Substitutions in a nanobody against a Ribonuclease 3 domain

The target is the DRBM domain of Ribonuclease 3 from Nitratiruptor sp.

Target sequence: DFKTALQEFTQAHYGITPTYKLLGSSGPDHKKEFEVAVLLHEETISTAKGRSKKAAQQEAAKEALKILKA

Starting nanobody, numbered sequentially along the chain: QVQLVETGGGLVQPGGSLRLSCTASGFTVSKNAMTWYRQAPGKQRELVAVIIAFINKTNYTDSVRGRFTISRDNTKNMVYLQMNSLKPEDTAVYYCNVDGSDSWGQGTQVTVSS

The predicted pose of the binder on its target:
């Protein structure tokens, strides 16, 4: 679970819990796409899209881990 | 509208240096972790360097650590990549972005060849 992994990483290294912000949604109801940002202390670390808010959050957390662990 | 314009690429000999620039519009670089990526022919786009403001941290992929430096100028809304000690394997099109965004610029070609 990428959201859990991100929280564990940021708490261990920075003492911070990530937050998630819905940037928007688009498309017809049966093909709706959500875009989410993950933030650390009001800075956007990554964004991602998904078919649900939770899916978008998981993808954003995955991308954030890649950036933070590079 | 989000736009990224990459400049500064070119042809350089091994061991040479280049400085890439990224002009961002439609968002603020000081409130977004900014990343340089590169894509060589036949390869997937890969992360090269990232700058994260809130912890004052830069990260680099292992193959460029010690040779490349990412920086930014918040007043100009720009991000830079200083590339030193260039090697043929650094040849690629370089792009800047916020990670996960699907709004890409055209990139800037870096070619390292003797």
């Amino acid at each position: 679970d990428f959201k859990t992994a991100l929280q564990e990483f940021t708490q261990a290294h920075y003492g911070i819990t990530p937050t998630y912000k819905l940037l928007g949604s688009s498309g017809p109801d049966h093909k709706k796409e959500f875009e989410v940002a993950v933030l650390l202390h009001e800075e956007t670390i990554s964004t991602a899209k998904g078919r649900s808010k939770k899916a978008a959050q998981q993808e954003a957390a995955k991308e954030a881990l890649k950036i933070l662990k590079a | 509208q989000v736009q990224l314009v990459e400049t500064g690429g070119g042809l350089v000999q091994p061991g040479g240096s280049l400085r890439l620039s990224c002009t961002a519009s439609g968002f603020t670089v000081s409130k977004n972790a900014m990343t340089w990526y590169r894509q060589a022919p036949g390869k997937q786009r890969e992360l090269v360097a990232v700058i994260i403001a809130f912890i004052n941290k830069t990260n680099y992929t292992d193959s460029v650590r010690g040779r490349f430096t990412i920086s930014r100028d918040n007043t100009k809304n720009m991000v830079y990549l200083q590339m030193n000690s260039l090697k043929p394997e650094d040849t690629a099109v370089y792009y800047c972005n916020v990670d996960g965004s699907d709004s890409w610029g055209q990139g800037t070609q870096v070619t390292v060849s003797s």

Nothing here comes from measurement; every structure and outcome is a prediction.

Q: In the first round, is the T35H variant worth synthesizing if my goal is tighter predicted binding?

A: No, it probably binds worse. In the binder's CDR1, T35 only grazes target I67. Histidine packs against it, but binder I52 and D99 lose their hold there, so the polar ring may crowd this hydrophobic spot. The starting design remains the template, the best design so far, on which each round builds.

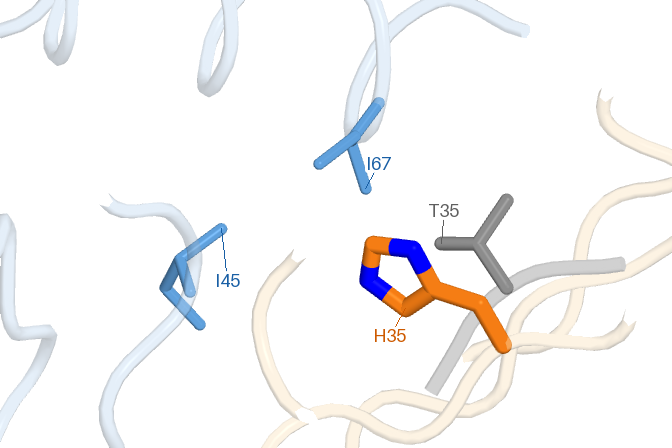
T35H beside target I45 and I67, with the old side chain gray, the new one orange and target residues blue. Dashes in these pictures mark polar contacts in a single prediction; some don't hold up in repeat predictions, and the text doesn't count them.

Q: Would G100A hurt how this binder is predicted to stick to the target?

A: No, it should help, actually. G100 in CDR3 only brushes target T47, whereas alanine packs against target I67. Binder D99 also moves away from the like charge of target E63, though hydrogen bonds to target E43 and I67 are lost. The added methyl group plausibly fills a hydrophobic gap and steadies the loop. G100A joins the template.

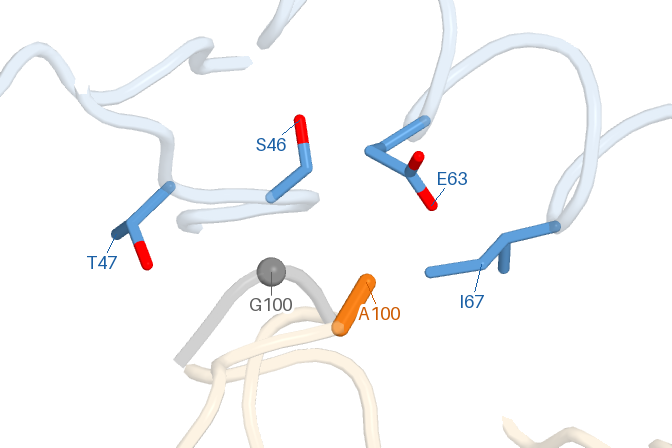
G100A with target S46, T47, E63 and I67.

Q: Tell me plainly whether A53S, A100V and S101Y together help or harm predicted binding.

A: They harm it badly. In the template, A53 in CDR2 hydrogen-bonds through its backbone to target E43, A100 rests on target I67, and S101 skims target T47. The variant has no reliable docking position. Extra bulk in CDR3 could be responsible, but the three effects cannot be separated.

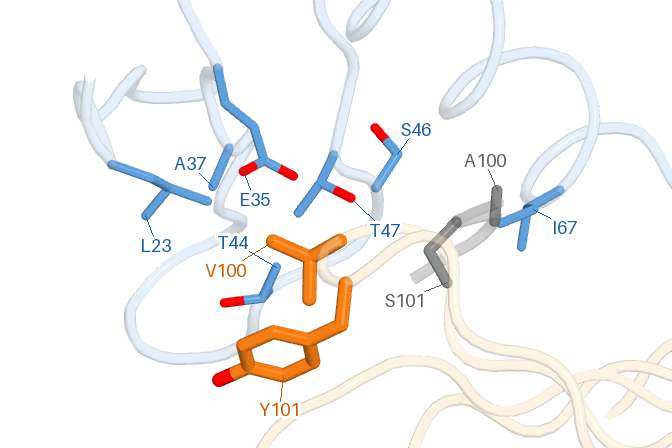
A100V and S101Y laid onto the earlier design's pose, near target S46, T47 and I67.

Q: Does D102G undermine what the template already does well against the target?

A: Yes, it is predicted to undermine it severely. Neither aspartate nor glycine at this CDR3 position holds a steady contact here, so the contacts do not explain the drop. D102 does form a salt bridge with target K49 in the starting design, which hints that its negative charge matters.

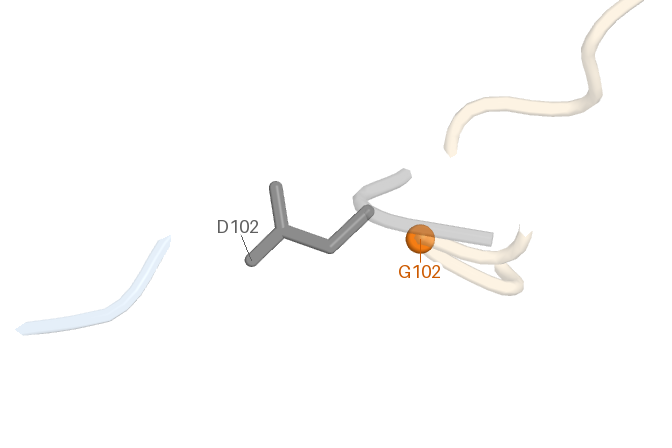
D102G, with the old binder laid onto the new pose and no target residue near enough to draw.

Q: Does the variant with D99E and S101T enhance modelled binding to the target?

A: No, it is expected to reduce binding sharply. Binder D99 lies along target T44, S46 and T47 and pairs backbone to backbone with T47, which binder S101 hardly reaches. The variant cannot be placed with confidence. Glutamate keeps the charge but may be too long, although S101T could also contribute.

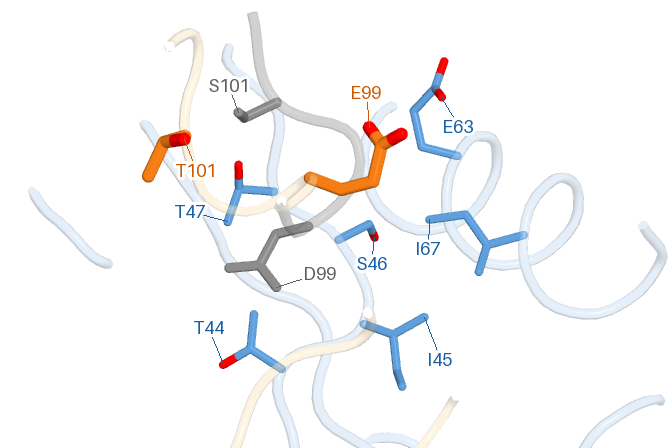
D99E and S101T with target T44, S46, T47 and E63.

Q: Is the variant with N32H and F54I worth synthesizing for tighter predicted binding?

A: Yes, likely worth it. In CDR1, N32 makes only glancing contact, while histidine packs on target T44. In CDR2, isoleucine trades phenylalanine's contact with target I16 for one with L40, keeping the packing on H41 and E43 and the backbone hydrogen bond to E43. Either the new ring or the more compact hydrophobe could account for the gain. Both enter the template.

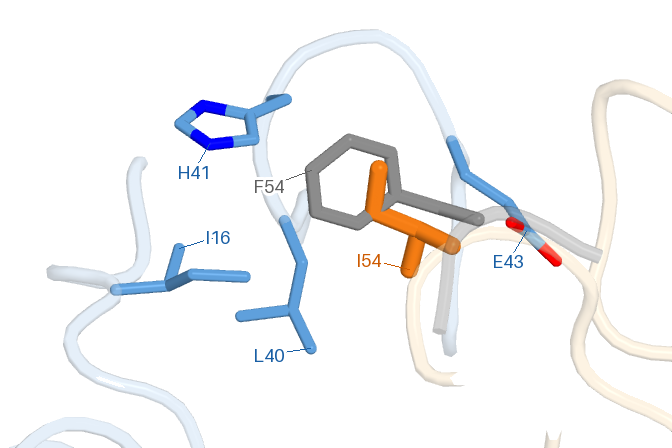
F54I among target I16, L40, H41 and E43.

Q: Would T35I, A53K and K57L together hurt how the binder is predicted to stick?

A: No, they should help. Isoleucine at 35 packs on target I67, which threonine scarcely reaches, and K53 keeps alanine's backbone bond to target E43. Leucine at 57 in CDR2 gives up lysine's hydrogen bonds to the backbone of target L68 and A70 but still packs on L68.

Binder L47 and V50 also settle on target I67, and I52 on target I45, while A100 eases off I67. A better hydrophobic fit is the likely benefit, though no substitution can be credited alone. All three are carried forward.

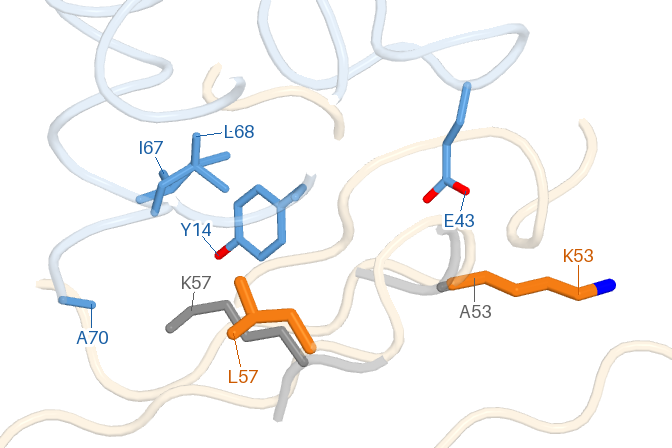
K57L and A53K with target Y14, E43, L68 and A70.

Q: Plainly, does combining A33V, L57K and A100N help or harm predicted binding?

A: It harms it greatly. Valine at 33 in CDR1 keeps alanine's contacts with target T44 and I45 and reaches I67. K57 restores the hydrogen bonds to target L68 and A70, and N100, replacing a loosely touching alanine, bonds to target E63 and packs on I67. Yet binder L47 and V50 lose target I67, and I52 loses I45. The new bonds apparently do not repay the disturbed packing.

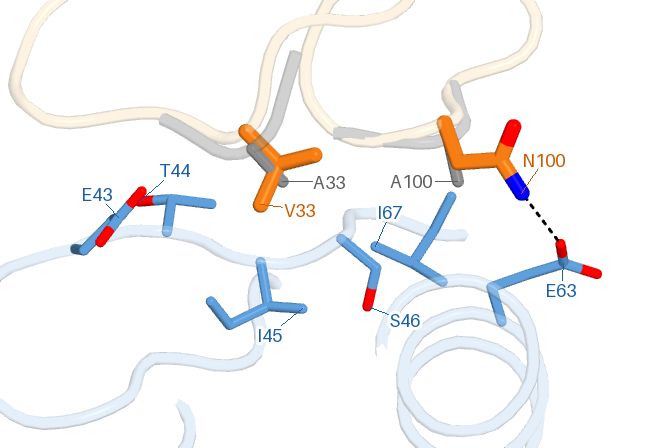
A33V and A100N near target T44, I45, E63 and I67.

Q: Do I52H and D99S undermine the template's predicted hold on the target?

A: Yes, drastically. Binder I52 in CDR2 packs on target I45, and D99 lies against the target strand from T44 to T47. With a polar ring replacing the first and a shorter, neutral side chain the second, no dependable complex emerges. Either change might be enough to cause this.

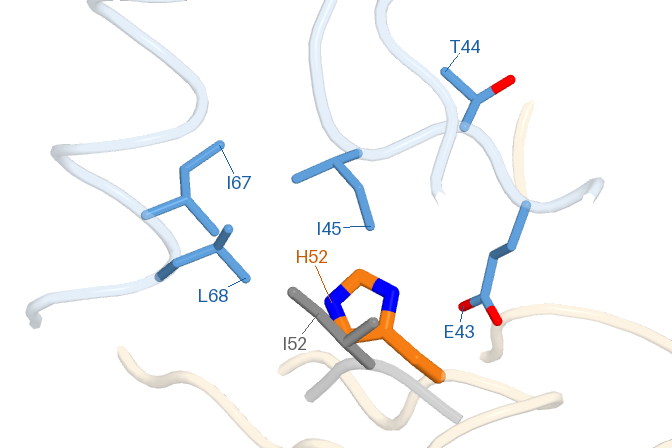
I52H near target I45, I67 and L68.

Q: Does the variant with K31L and D99G enhance computed binding?

A: No, it is predicted to bind far more weakly. Leucine at 31 in CDR1 preserves lysine's backbone pairing with target T44. Glycine at 99 preserves the pairing with target T47 but loses aspartate's packing on T44, S46 and T47. That makes D99G the likelier cause, though this round does not isolate it.

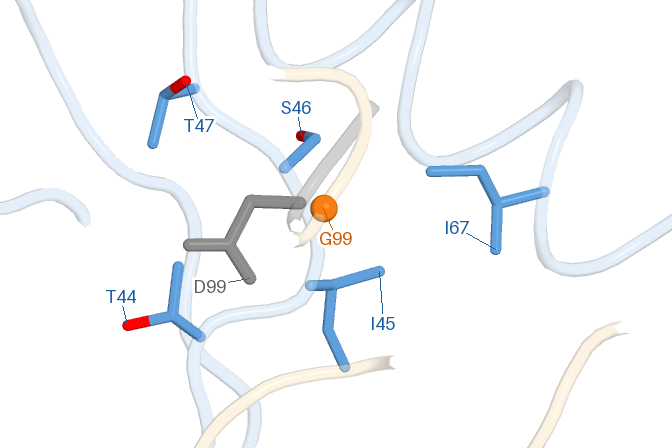
D99G beside target T44, S46 and T47.

Q: Is the variant with A33V and D99N worth synthesizing if I want tighter predicted binding?

A: No, it probably binds much worse. Binder A33 and D99 normally pair with the target backbone at T44 and T47, and this variant finds no convincing position. Asparagine is close to aspartate in shape, so the lost charge may matter, but valine could equally be crowding target I45.

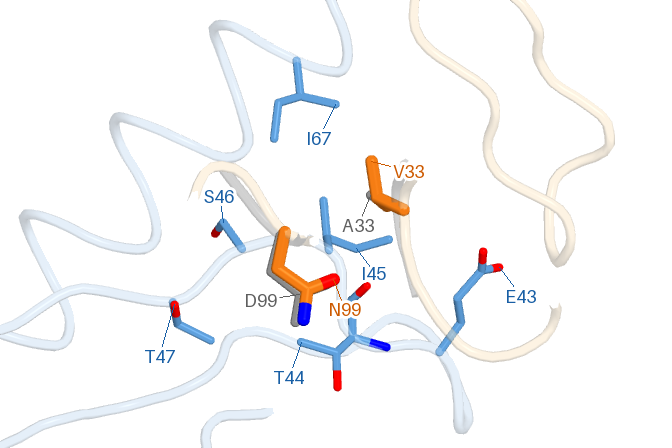
D99N and A33V with target T44, I45, S46 and T47.

Q: Would D99I hurt how the binder sticks in the model?

A: Yes, it is predicted to hurt a great deal. Isoleucine packs on target I45, S46 and I67 but lacks aspartate's backbone pairing with T47. Binder K31 also loses its pairing with target T44, and binder I35 and L47 come off target I67. A branched hydrophobe here seems to pull the binder out of alignment with the strand.

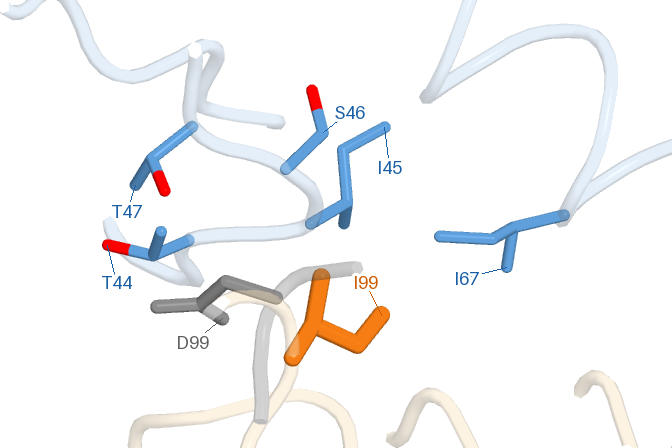
D99I with target I45, S46, T47 and I67.

Q: Tell me plainly whether H32R helps or harms predicted binding.

A: It harms it considerably. Binder H32 packs on target T44, whereas arginine only grazes T44 and E43 and forms no salt bridge with that glutamate. A compact ring appears to suit this spot better than a long, flexible, charged chain.

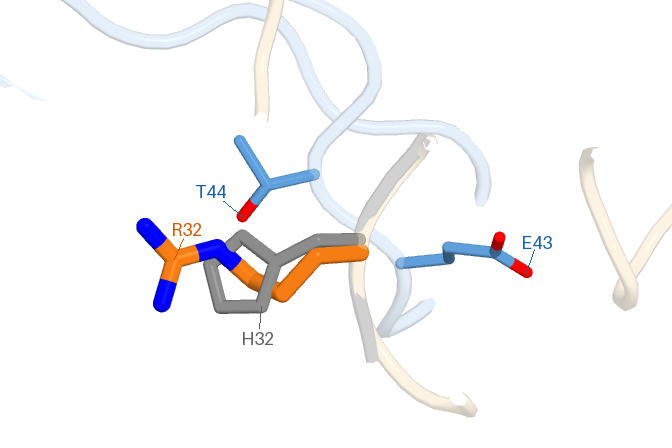
H32R beside target E43 and T44.

Q: Do A33P, I52T and A100V undermine what the template does well?

A: Yes, the predicted loss is large. Binder A33 and I52 both pack on target I45, while A100 sits lightly nearby. The variant yields no trustworthy pose. Proline lacks a backbone NH and could disrupt the pairing of position 33 with target T44, and threonine offers less hydrophobic surface than isoleucine, but the blame cannot be divided.

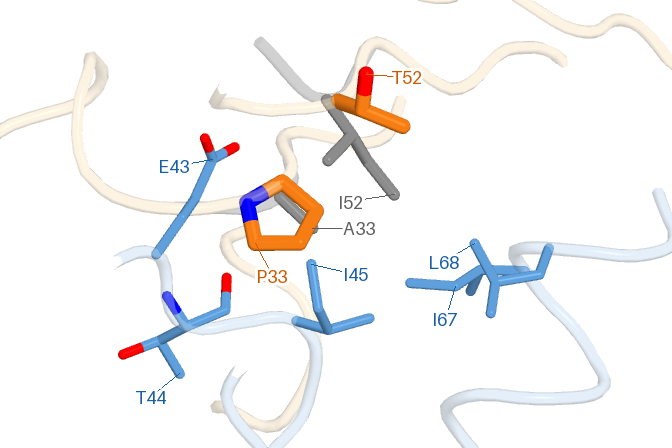
A33P and I52T laid onto the earlier design's pose, near target T44, I45 and I67.

Q: Does D99G on its own enhance predicted binding?

A: No, it should reduce binding steeply. The backbone bond to target T47 survives, but the packing on T44, S46 and T47 goes with the aspartate side chain. This substitution therefore suffices for a large drop without K31L, suggesting that backbone pairing alone is not enough here.

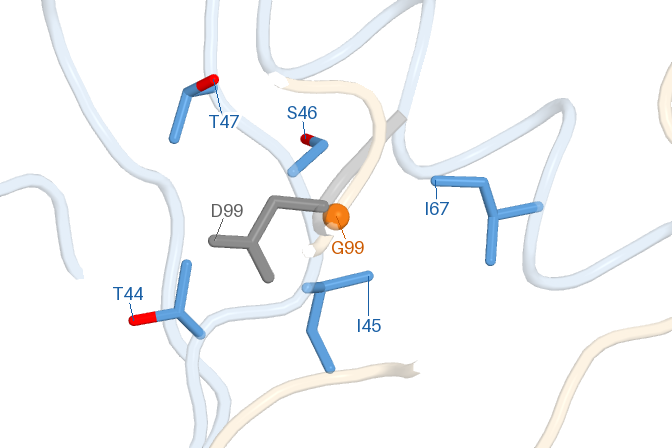
D99G against the target strand from T44 to T47.

Q: Is a variant with both L57K and D99G worth synthesizing for tighter predicted binding?

A: No, it probably binds far worse. Lysine loses leucine's packing on target L68 and finds no steady partner. Glycine now lacks even the bond to target T47, and binder I52 slips off target I45. Because D99G is so costly alone, the share of L57K is unclear.

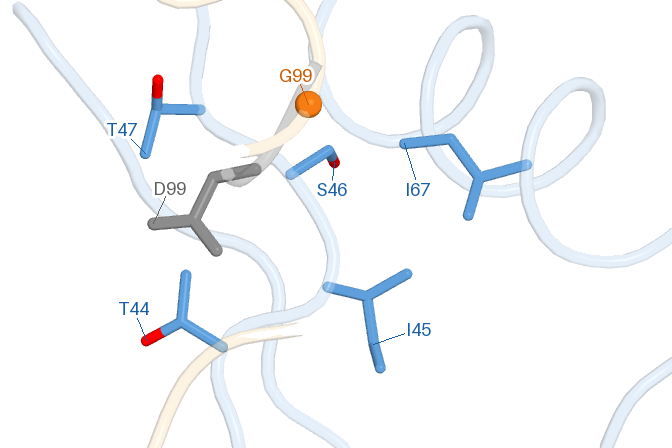
D99G near target I45, S46, T47 and I67.

Q: Would S30D, I55R and S101R together hurt the binder's modelled grip?

A: Yes, they are predicted to hurt. Position 30 in CDR1 remains only just in reach of target E43, and R101 packs on target T47, which serine merely skims. In CDR2, R55 keeps isoleucine's packing on target Y14 and bonds to its backbone, but loses L40. Binder L47 and L57 also leave target I67 and L68, so lost hydrophobic packing may outweigh the gains.

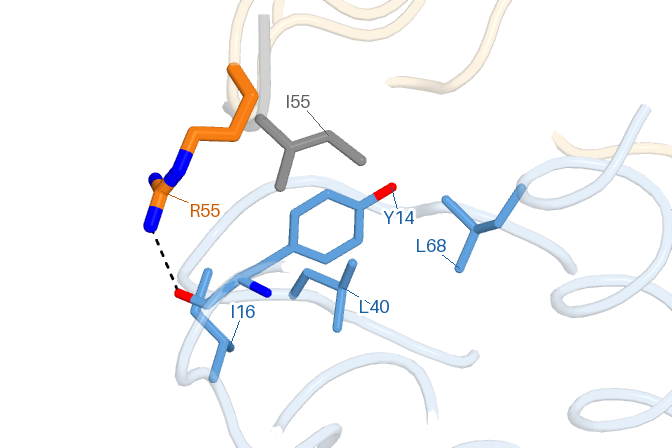
I55R among target Y14, I16, L40 and L68.

Q: In plain terms, do A33V, I54F and D102E help or harm predicted binding?

A: They harm it heavily. In the template, A33 meets target T44 and I45, I54 meets target H41 and E43, and D102 forms a salt bridge with target K49. With all three enlarged, no credible complex is found. Earlier templates accommodate F54, which casts more suspicion on the other two without settling the matter.

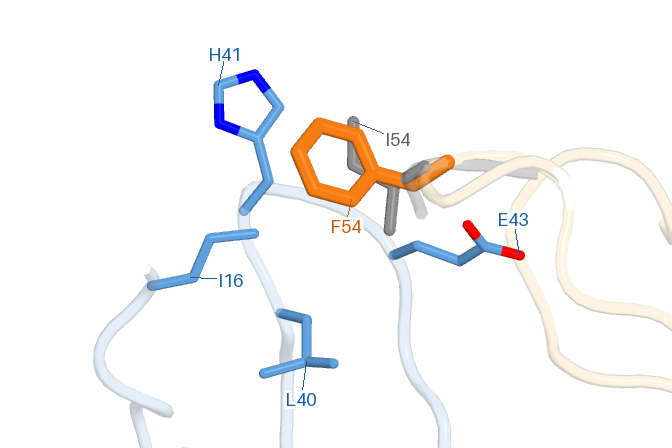
I54F with target I16, L40, H41 and E43.

Q: Do I35F and D102E undermine the template's predicted binding?

A: Yes, by a wide margin. Phenylalanine packs on target I67 as isoleucine does, but binder L47 loses both I67 and A70 of the target. Glutamate at 102 fails to keep the salt bridge with target K49 despite having the same charge. Both side chains may simply be too large.

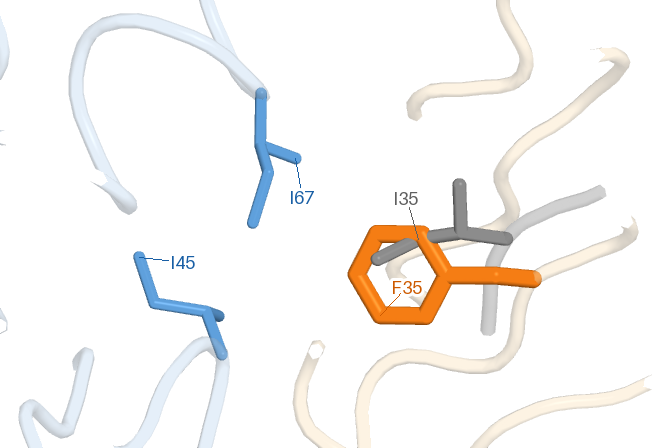
I35F beside target I45 and I67.

The best design overall is the template from the seventh round, carrying N32H, T35I, A53K, F54I, K57L and G100A. It is predicted to bind far better than the starting nanobody, with a confidently modelled interface.

Final sequence: QVQLVETGGGLVQPGGSLRLSCTASGFTVSKHAMIWYRQAPGKQRELVAVIIKIINLTNYTDSVRGRFTISRDNTKNMVYLQMNSLKPEDTAVYYCNVDASDSWGQGTQVTVSS

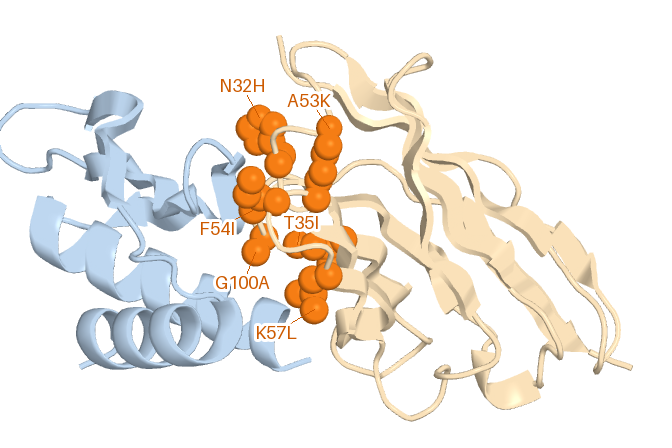
The whole final complex, with the target pale blue, the binder pale orange and side chains that differ from the start as orange spheres.

The predictions favor a binder that follows the target strand from E43 to T47, with backbone hydrogen bonds from binder positions 53 and 54 to E43, 31 and 33 to T44, and 99 to T47. Along this strand they favor histidine at 32, alanine at 33 and aspartate at 99, where every variant with a replacement fares far worse. Aspartate is also preferred at 102, opposite target K49.

Next to the strand, the models favor aliphatic side chains: binder I35, V50 and framework L47 on target I67, I52 on target I45, I54 on target H41, I55 on target Y14 and L40, and L57 on target L68. Binder N59 adds a hydrogen bond to the backbone of L68. Alanine at 100 is the only gain shown in isolation.

The predictions argue against rings at 35, arginine at 32, and giving up hydrophobic packing for extra hydrogen bonds. Anything larger than alanine at 33 or 100, or more polar than isoleucine at 52, also looks risky, although those substitutions appear only in combinations.